# Substitutions in a minibinder against an EF-hand protein

The binder covered a broad, mostly helical surface of an EF-hand domain-containing protein from Opisthokonta, where aliphatic and aromatic side chains lay among charged ones. It was a minibinder of 90 residues, and all three of its helices touched the target.

Target sequence: MGGSQSVFTDEELDDYQTLTYLTKKEILLVYKRFKVLDPEAVEANKNARLPLDKIRELPELKVNPFRDQICKVFSSSGEGMTFEDFLDMMSVFSDGAPKTVKVEYAFRVYDFDGDDLISDSDIKQVIECLIGSNELTEDEMHQLVDNILEEADLDDDKALSFAEFEHVISKSPDFVNSFRIRM

Starting design: MSRKEKRKAEREKRAKKRRAKQIKKLGKKLEKKINSLFGQFEATVNALKANAKVGDGARKRALTREAIRLLLKIKLQLPFDEFLKLEDED

Every structure, gain, loss and tie described here was computed, not measured. Each candidate was made from, and compared with, the working design, meaning the best one up to that point.

## L30E

Leu30, in the binder's first helix, rested against target Glu60 and Val63. When L30E was modeled, the complex was severely destabilized. No reliable pose emerged, probably because a negative charge had replaced a nonpolar contact beside an acidic target residue.

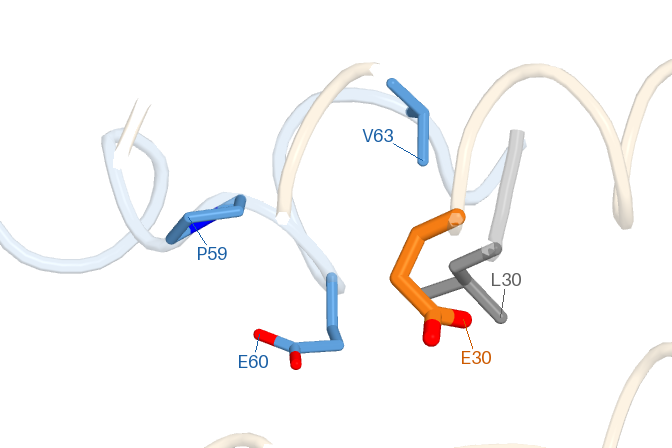
L30E near target Pro59, Glu60 and Val63, with the old side chain gray, the new one orange and the target's residues blue. Dashes in these pictures mark polar contacts in a single prediction; only those that persist from model to model count as bonds in the text.

## F80Y

Phe80, in the binder's third helix, sat among target Glu60, Leu61, Met89, Met90 and Phe93. With F80Y built in, the binder was predicted to be a far looser partner. It could not be placed with confidence. Tyrosine adds only a hydroxyl, so this largely nonpolar pocket may have lacked room or a hydrogen-bond partner for it.

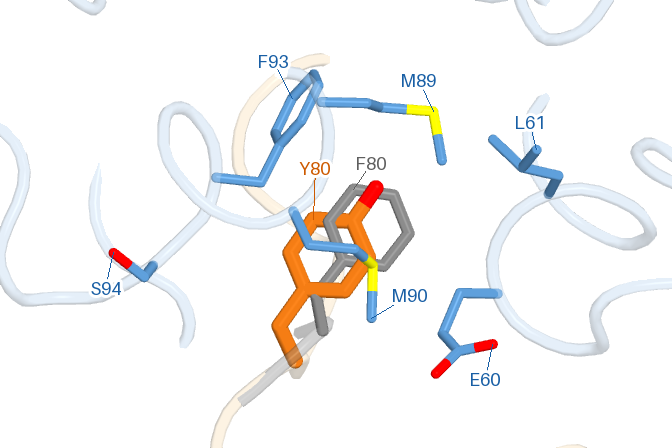
F80Y among target Glu60, Leu61, Met89, Met90 and Phe93.

## L71I

Leu71, in the binder's second helix, touched target Val126 and Leu130. Against the working design, L71I gave stronger predicted binding and was carried forward. Isoleucine kept both contacts and added target Tyr110, suggesting that branching nearer the backbone fitted this hydrophobic patch better.

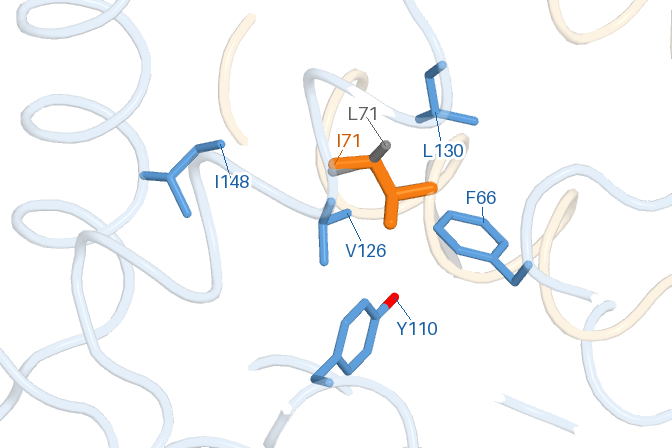
L71I with target Tyr110, Val126 and Leu130.

## K49R

Lys49, in the binder's first helix, formed a salt bridge with target Glu140. In the K49R candidate, modeled binding was about as strong as before, and lysine stayed. Arginine preserved the bridge and also reached target Leu136; either positive side chain apparently served.

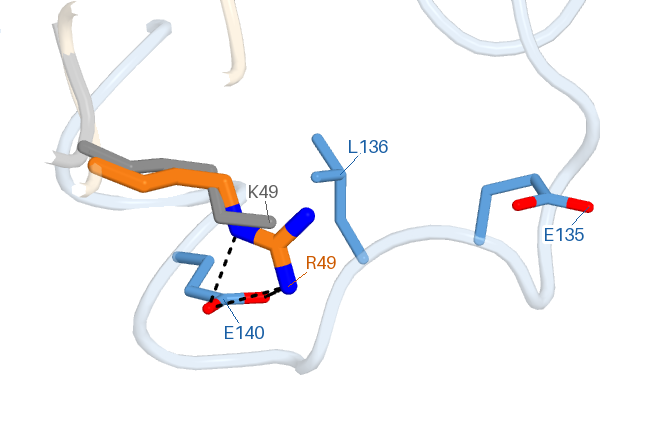
K49R beside target Glu135, Leu136 and Glu140.

## F83H and E87Q

In the binder's third helix, Phe83 lay against target Arg33, Pro59 and Glu60, while Glu87 also met target Arg33. Together, F83H and E87Q were a large loss for predicted binding. The candidate had no dependable pose. A smaller, more polar ring at position 83 may have weakened the packing, but neither substitution was tested alone.

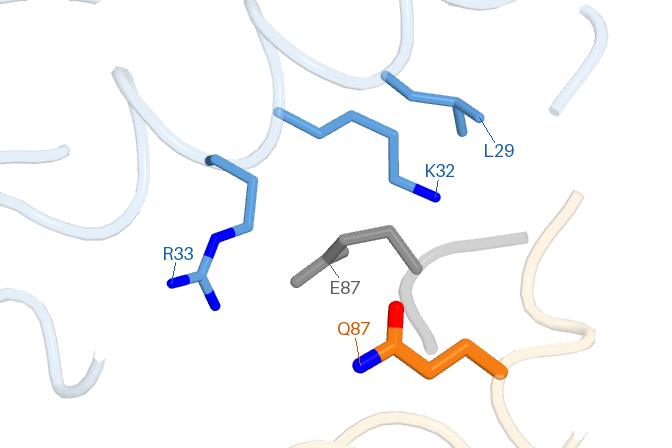
E87Q, laid onto the earlier design's pose, near target Leu29, Lys32 and Arg33.

## E82Y

Glu82, in the binder's third helix, only grazed target Arg182. When E82Y was modeled, the complex was greatly destabilized. Its arrangement became uncertain, a result that so marginal a contact did not explain.

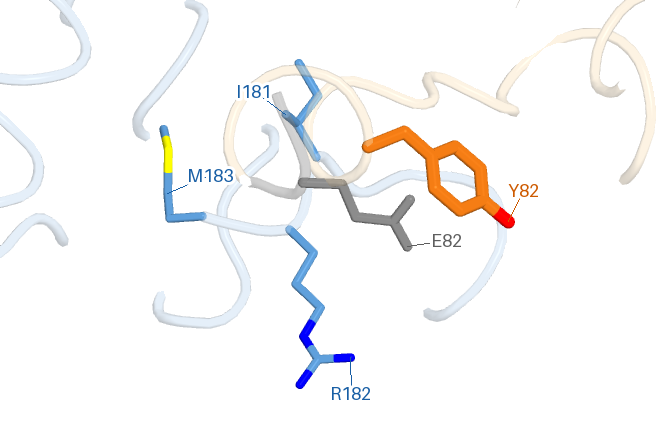
E82Y near target Ile181, Arg182 and Met183.

## L78F

Leu78, in the loop before the binder's third helix, contacted target Asn64, Ile70 and Phe93. Engineering in L78F gave the target a looser predicted partner. The new ring met target Glu60, Leu61, Met89, Met90 and Phe93, while binder Phe80 lost the first three of these and picked up target Val30 and Ser94. The two rings seemed to compete for one pocket.

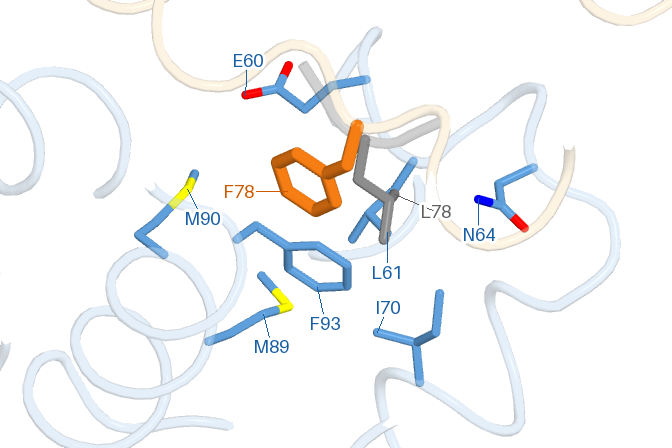
L78F among target Leu61, Asn64, Ile70, Met89, Met90 and Phe93.

## E87W

Glu87, late in the binder's third helix, leaned on target Arg33. Compared with the working design, E87W was computed to bind more strongly, and it was kept. Tryptophan lay against target Lys32 and Arg33, and binder Pro79 and Leu84 gained contacts with target Glu60 and Arg33, respectively. A broad aromatic face can cover the long stems of basic side chains, which plausibly helped.

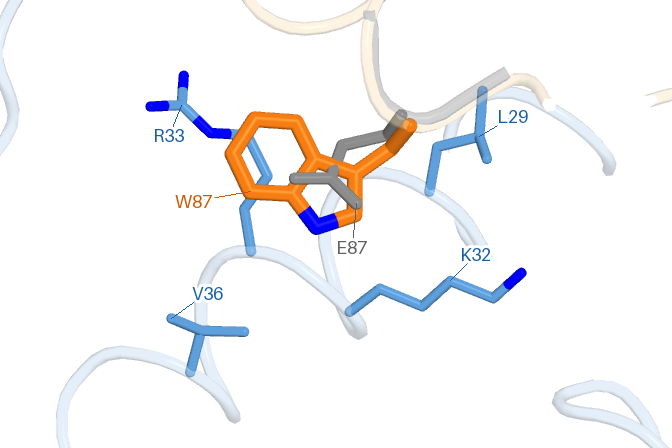
E87W with target Leu29, Lys32, Arg33 and Val36.

## K60L and R61I

In the binder's second helix, Lys60 touched target Asn147 and formed a salt bridge with target Glu150, while Arg61 brushed target Glu151. With K60L and R61I, predicted binding was much weaker than in the working design. No trustworthy pose was found. Removing positive charges opposite an acidic stretch was a likely cause, though the two effects could not be separated.

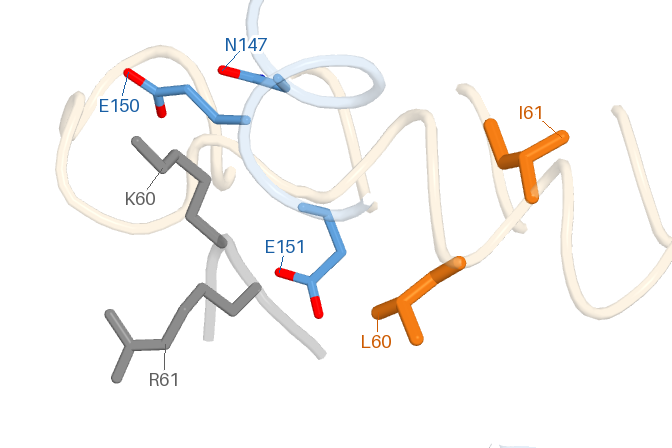
K60L and R61I, laid onto the earlier design's pose, near target Asn147, Glu150 and Glu151.

## D88Q

Asp88, in the binder's tail, made a salt bridge with target Lys25. D88Q was roughly neutral for predicted binding and was not adopted. Glutamine gave up the bridge and touched target Leu29 instead, perhaps an even trade.

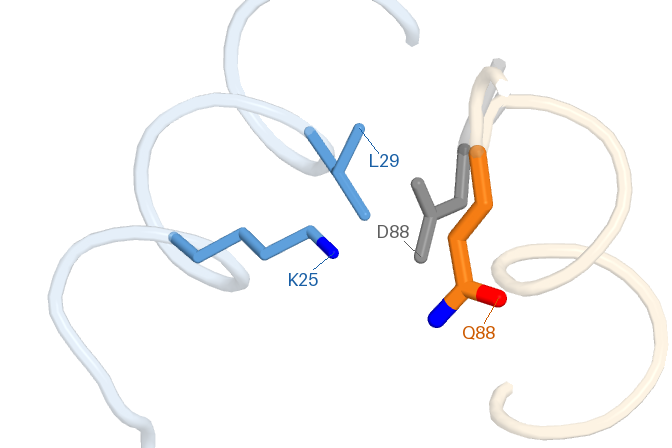
D88Q beside target Lys25 and Leu29.

## I74T

Ile74, in the binder's second helix, nestled against target Pro65 and Leu130, and its backbone hydrogen-bonded to target Asn64. Modeling I74T left the complex sharply destabilized. There was no confident placement; threonine, although similarly branched, was probably too small and polar for these nonpolar neighbors.

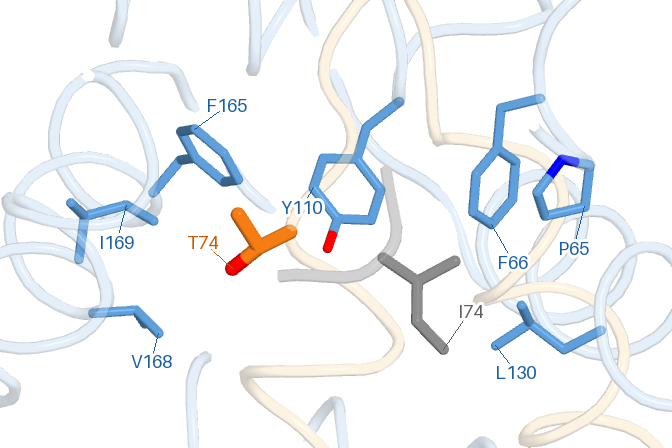
I74T, laid onto the earlier design's pose, with target Pro65, Phe66, Tyr110 and Leu130.

## W87F

Binder Trp87 covered target Lys32 and Arg33. With W87F introduced, the binder was expected to be an essentially unchanged partner, so tryptophan remained. Phenylalanine held both contacts and added target Val36, while others came and went elsewhere. An aromatic ring of either size appeared sufficient.

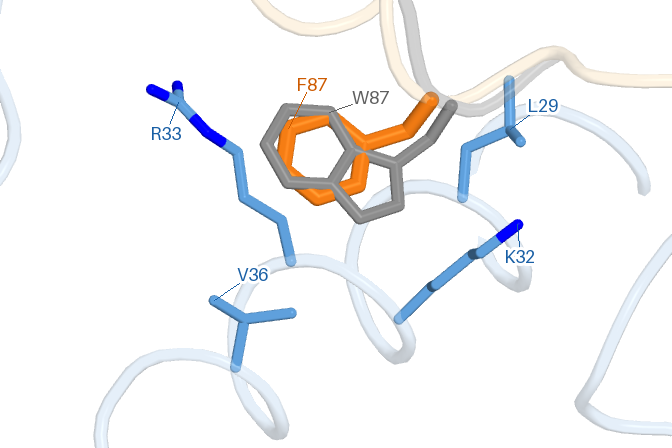
W87F with target Lys32, Arg33 and Val36.

## F41L

Phe41, in the binder's first helix, pressed against target Leu130 and Ile131. Relative to the working design, F41L was weaker in predicted binding. Leucine reached the same residues, but the binder's second helix lost contacts with target Glu151 and Val126, along with a hydrogen bond to target Asn64. The larger ring may have helped seat that helix.

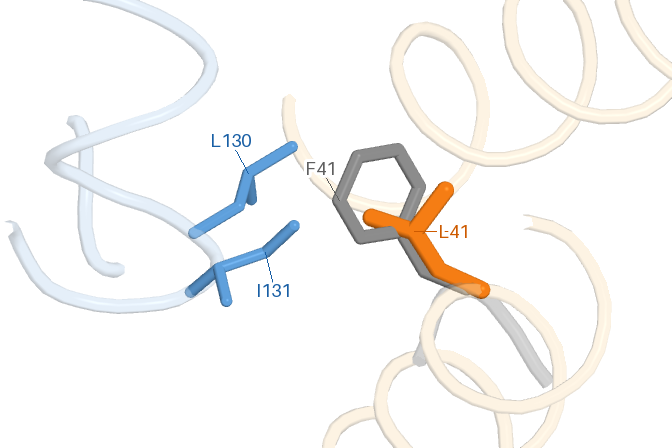
F41L against target Leu130 and Ile131.

## L84F

Leu84, in the binder's third helix, fitted among target Glu26, Leu29, Val30 and Arg33. In the L84F candidate, the modeled association was far weaker than in the working design. Phenylalanine touched target Val30, Arg33 and Met90, while binder Leu78, Pro79 and Phe80 lost target Asn64, Ile181 and Leu61, respectively. The extra bulk probably pushed this segment out of place.

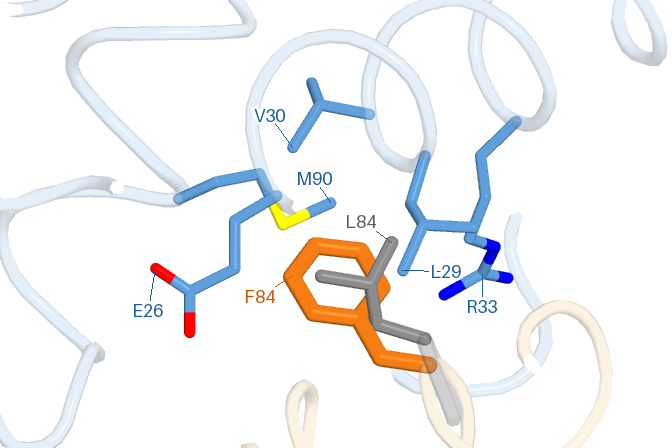
L84F among target Glu26, Leu29, Val30, Arg33 and Met90.

## R61Q

Binder Arg61 made only glancing contact with target Glu151. R61Q was computed to be about neutral for binding, and arginine stayed. Glutamine formed a hydrogen bond to the same glutamate. Charge at position 61 thus seemed dispensable, so the paired candidate may have suffered from losing Lys60 or from introducing nonpolar side chains.

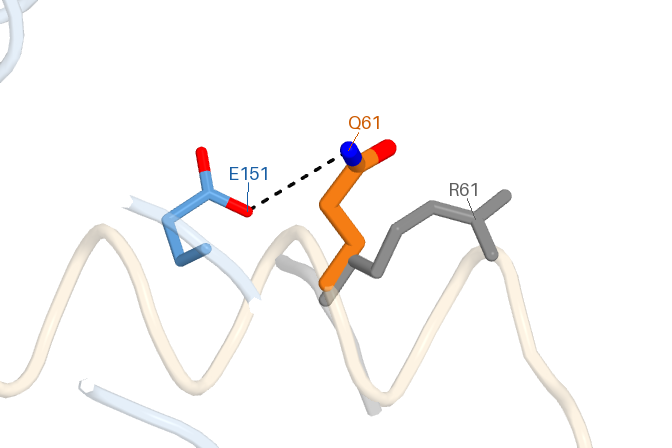
R61Q beside target Glu151.

## L76D

Leu76, at the end of the binder's second helix, contacted target Ala106 and Phe179. When L76D was modeled, the complex was stabilized, and the substitution joined the working design. Aspartate only skimmed target Phe175. Among other shifts, binder Lys75 gained contact with target Ala106 and lost its hydrogen bond to the backbone of target Val109. These changes did not readily explain the gain.

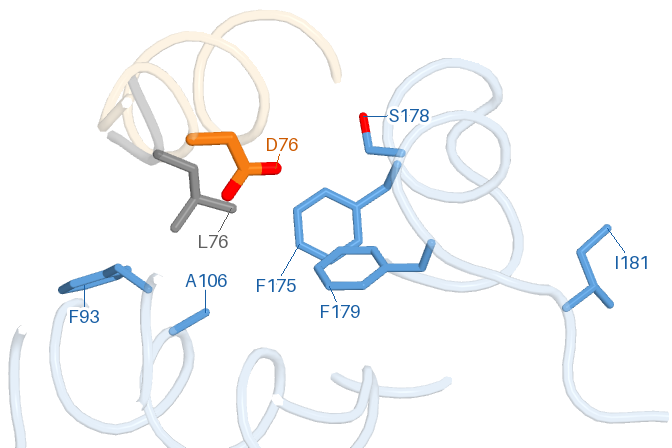
L76D near target Ala106, Phe175, Ser178 and Phe179.

## F83W

Binder Phe83 rested on target Pro59 and Glu60. Building in F83W made the binder a looser partner in the prediction. Tryptophan kept those neighbors, but the backbones of binder Ile74 and Gln77 lost their hydrogen bonds to target Asn64. The larger ring may have shifted the stretch leading into the third helix.

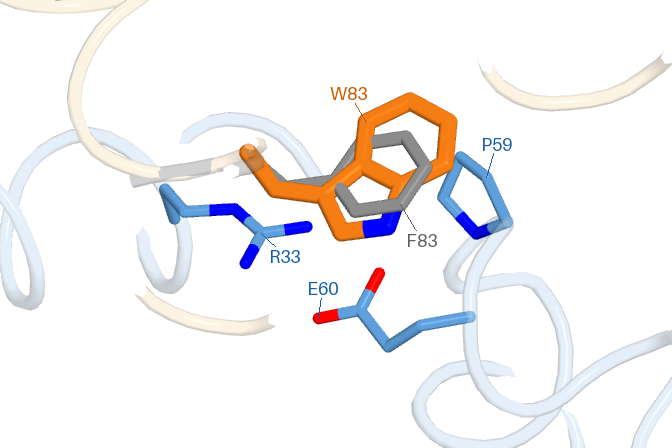
F83W with target Arg33, Pro59 and Glu60.

## F38L and K75G

Phe38, in the binder's first helix, touched target Pro65 and Leu130. Lys75, in its second, lay against target Phe66, Ala106 and Tyr110, with a backbone hydrogen bond to target Asn64. Against the working design, F38L with K75G gave stronger predicted binding, and both were kept. Leucine retained only target Leu130, and glycine scarcely reached the target. Relief of crowding was possible, but the contacts did not explain the result, and neither substitution could be credited alone.

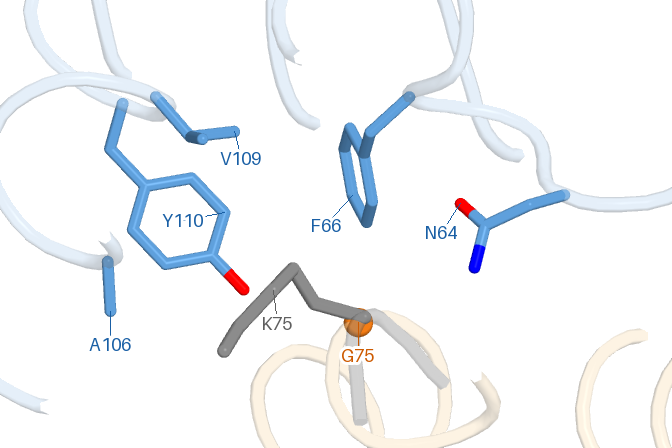
K75G near target Asn64, Phe66, Ala106 and Tyr110.

## F38L, L71I, K75G, L76D and E87W together

The best design overall carried these five substitutions and was predicted to bind far better than the start, with a confidently modeled interface.

Final design: MSRKEKRKAEREKRAKKRRAKQIKKLGKKLEKKINSLLGQFEATVNALKANAKVGDGARKRALTREAIRLILKIGDQLPFDEFLKLWDED

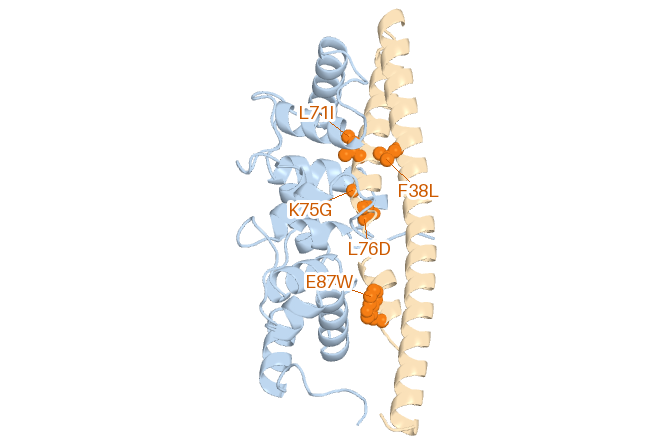
The whole final complex, with the target pale blue, the binder pale orange and the side chains that differ from the start as orange spheres.

The predictions favored nonpolar side chains of closely matched size. Binder Phe80 filled the pocket around target Leu61, Met89, Met90 and Phe93, supported by binder Leu78, Phe83 and Leu84. Around target Leu130, the preferred binder residues were Phe41, Ile71 and Ile74, while binder Leu30 covered target Val63. Position 87 favored an aromatic ring against target Lys32 and Arg33.

Opposite target Glu140, either lysine or arginine suited binder position 49. Glutamine was tolerated at 61 and 88. Aspartate was preferred to leucine at 76, and the smaller Leu38 and Gly75 were favored as a pair, so more contact was not always better.

The predictions argued against adding polarity at binder positions 30, 74 or 80, enlarging 78, 83 or 84, and shrinking 41. They also disfavored tyrosine at 82, His83 combined with Gln87, and a nonpolar pair at 60 and 61 facing the target's acidic helix.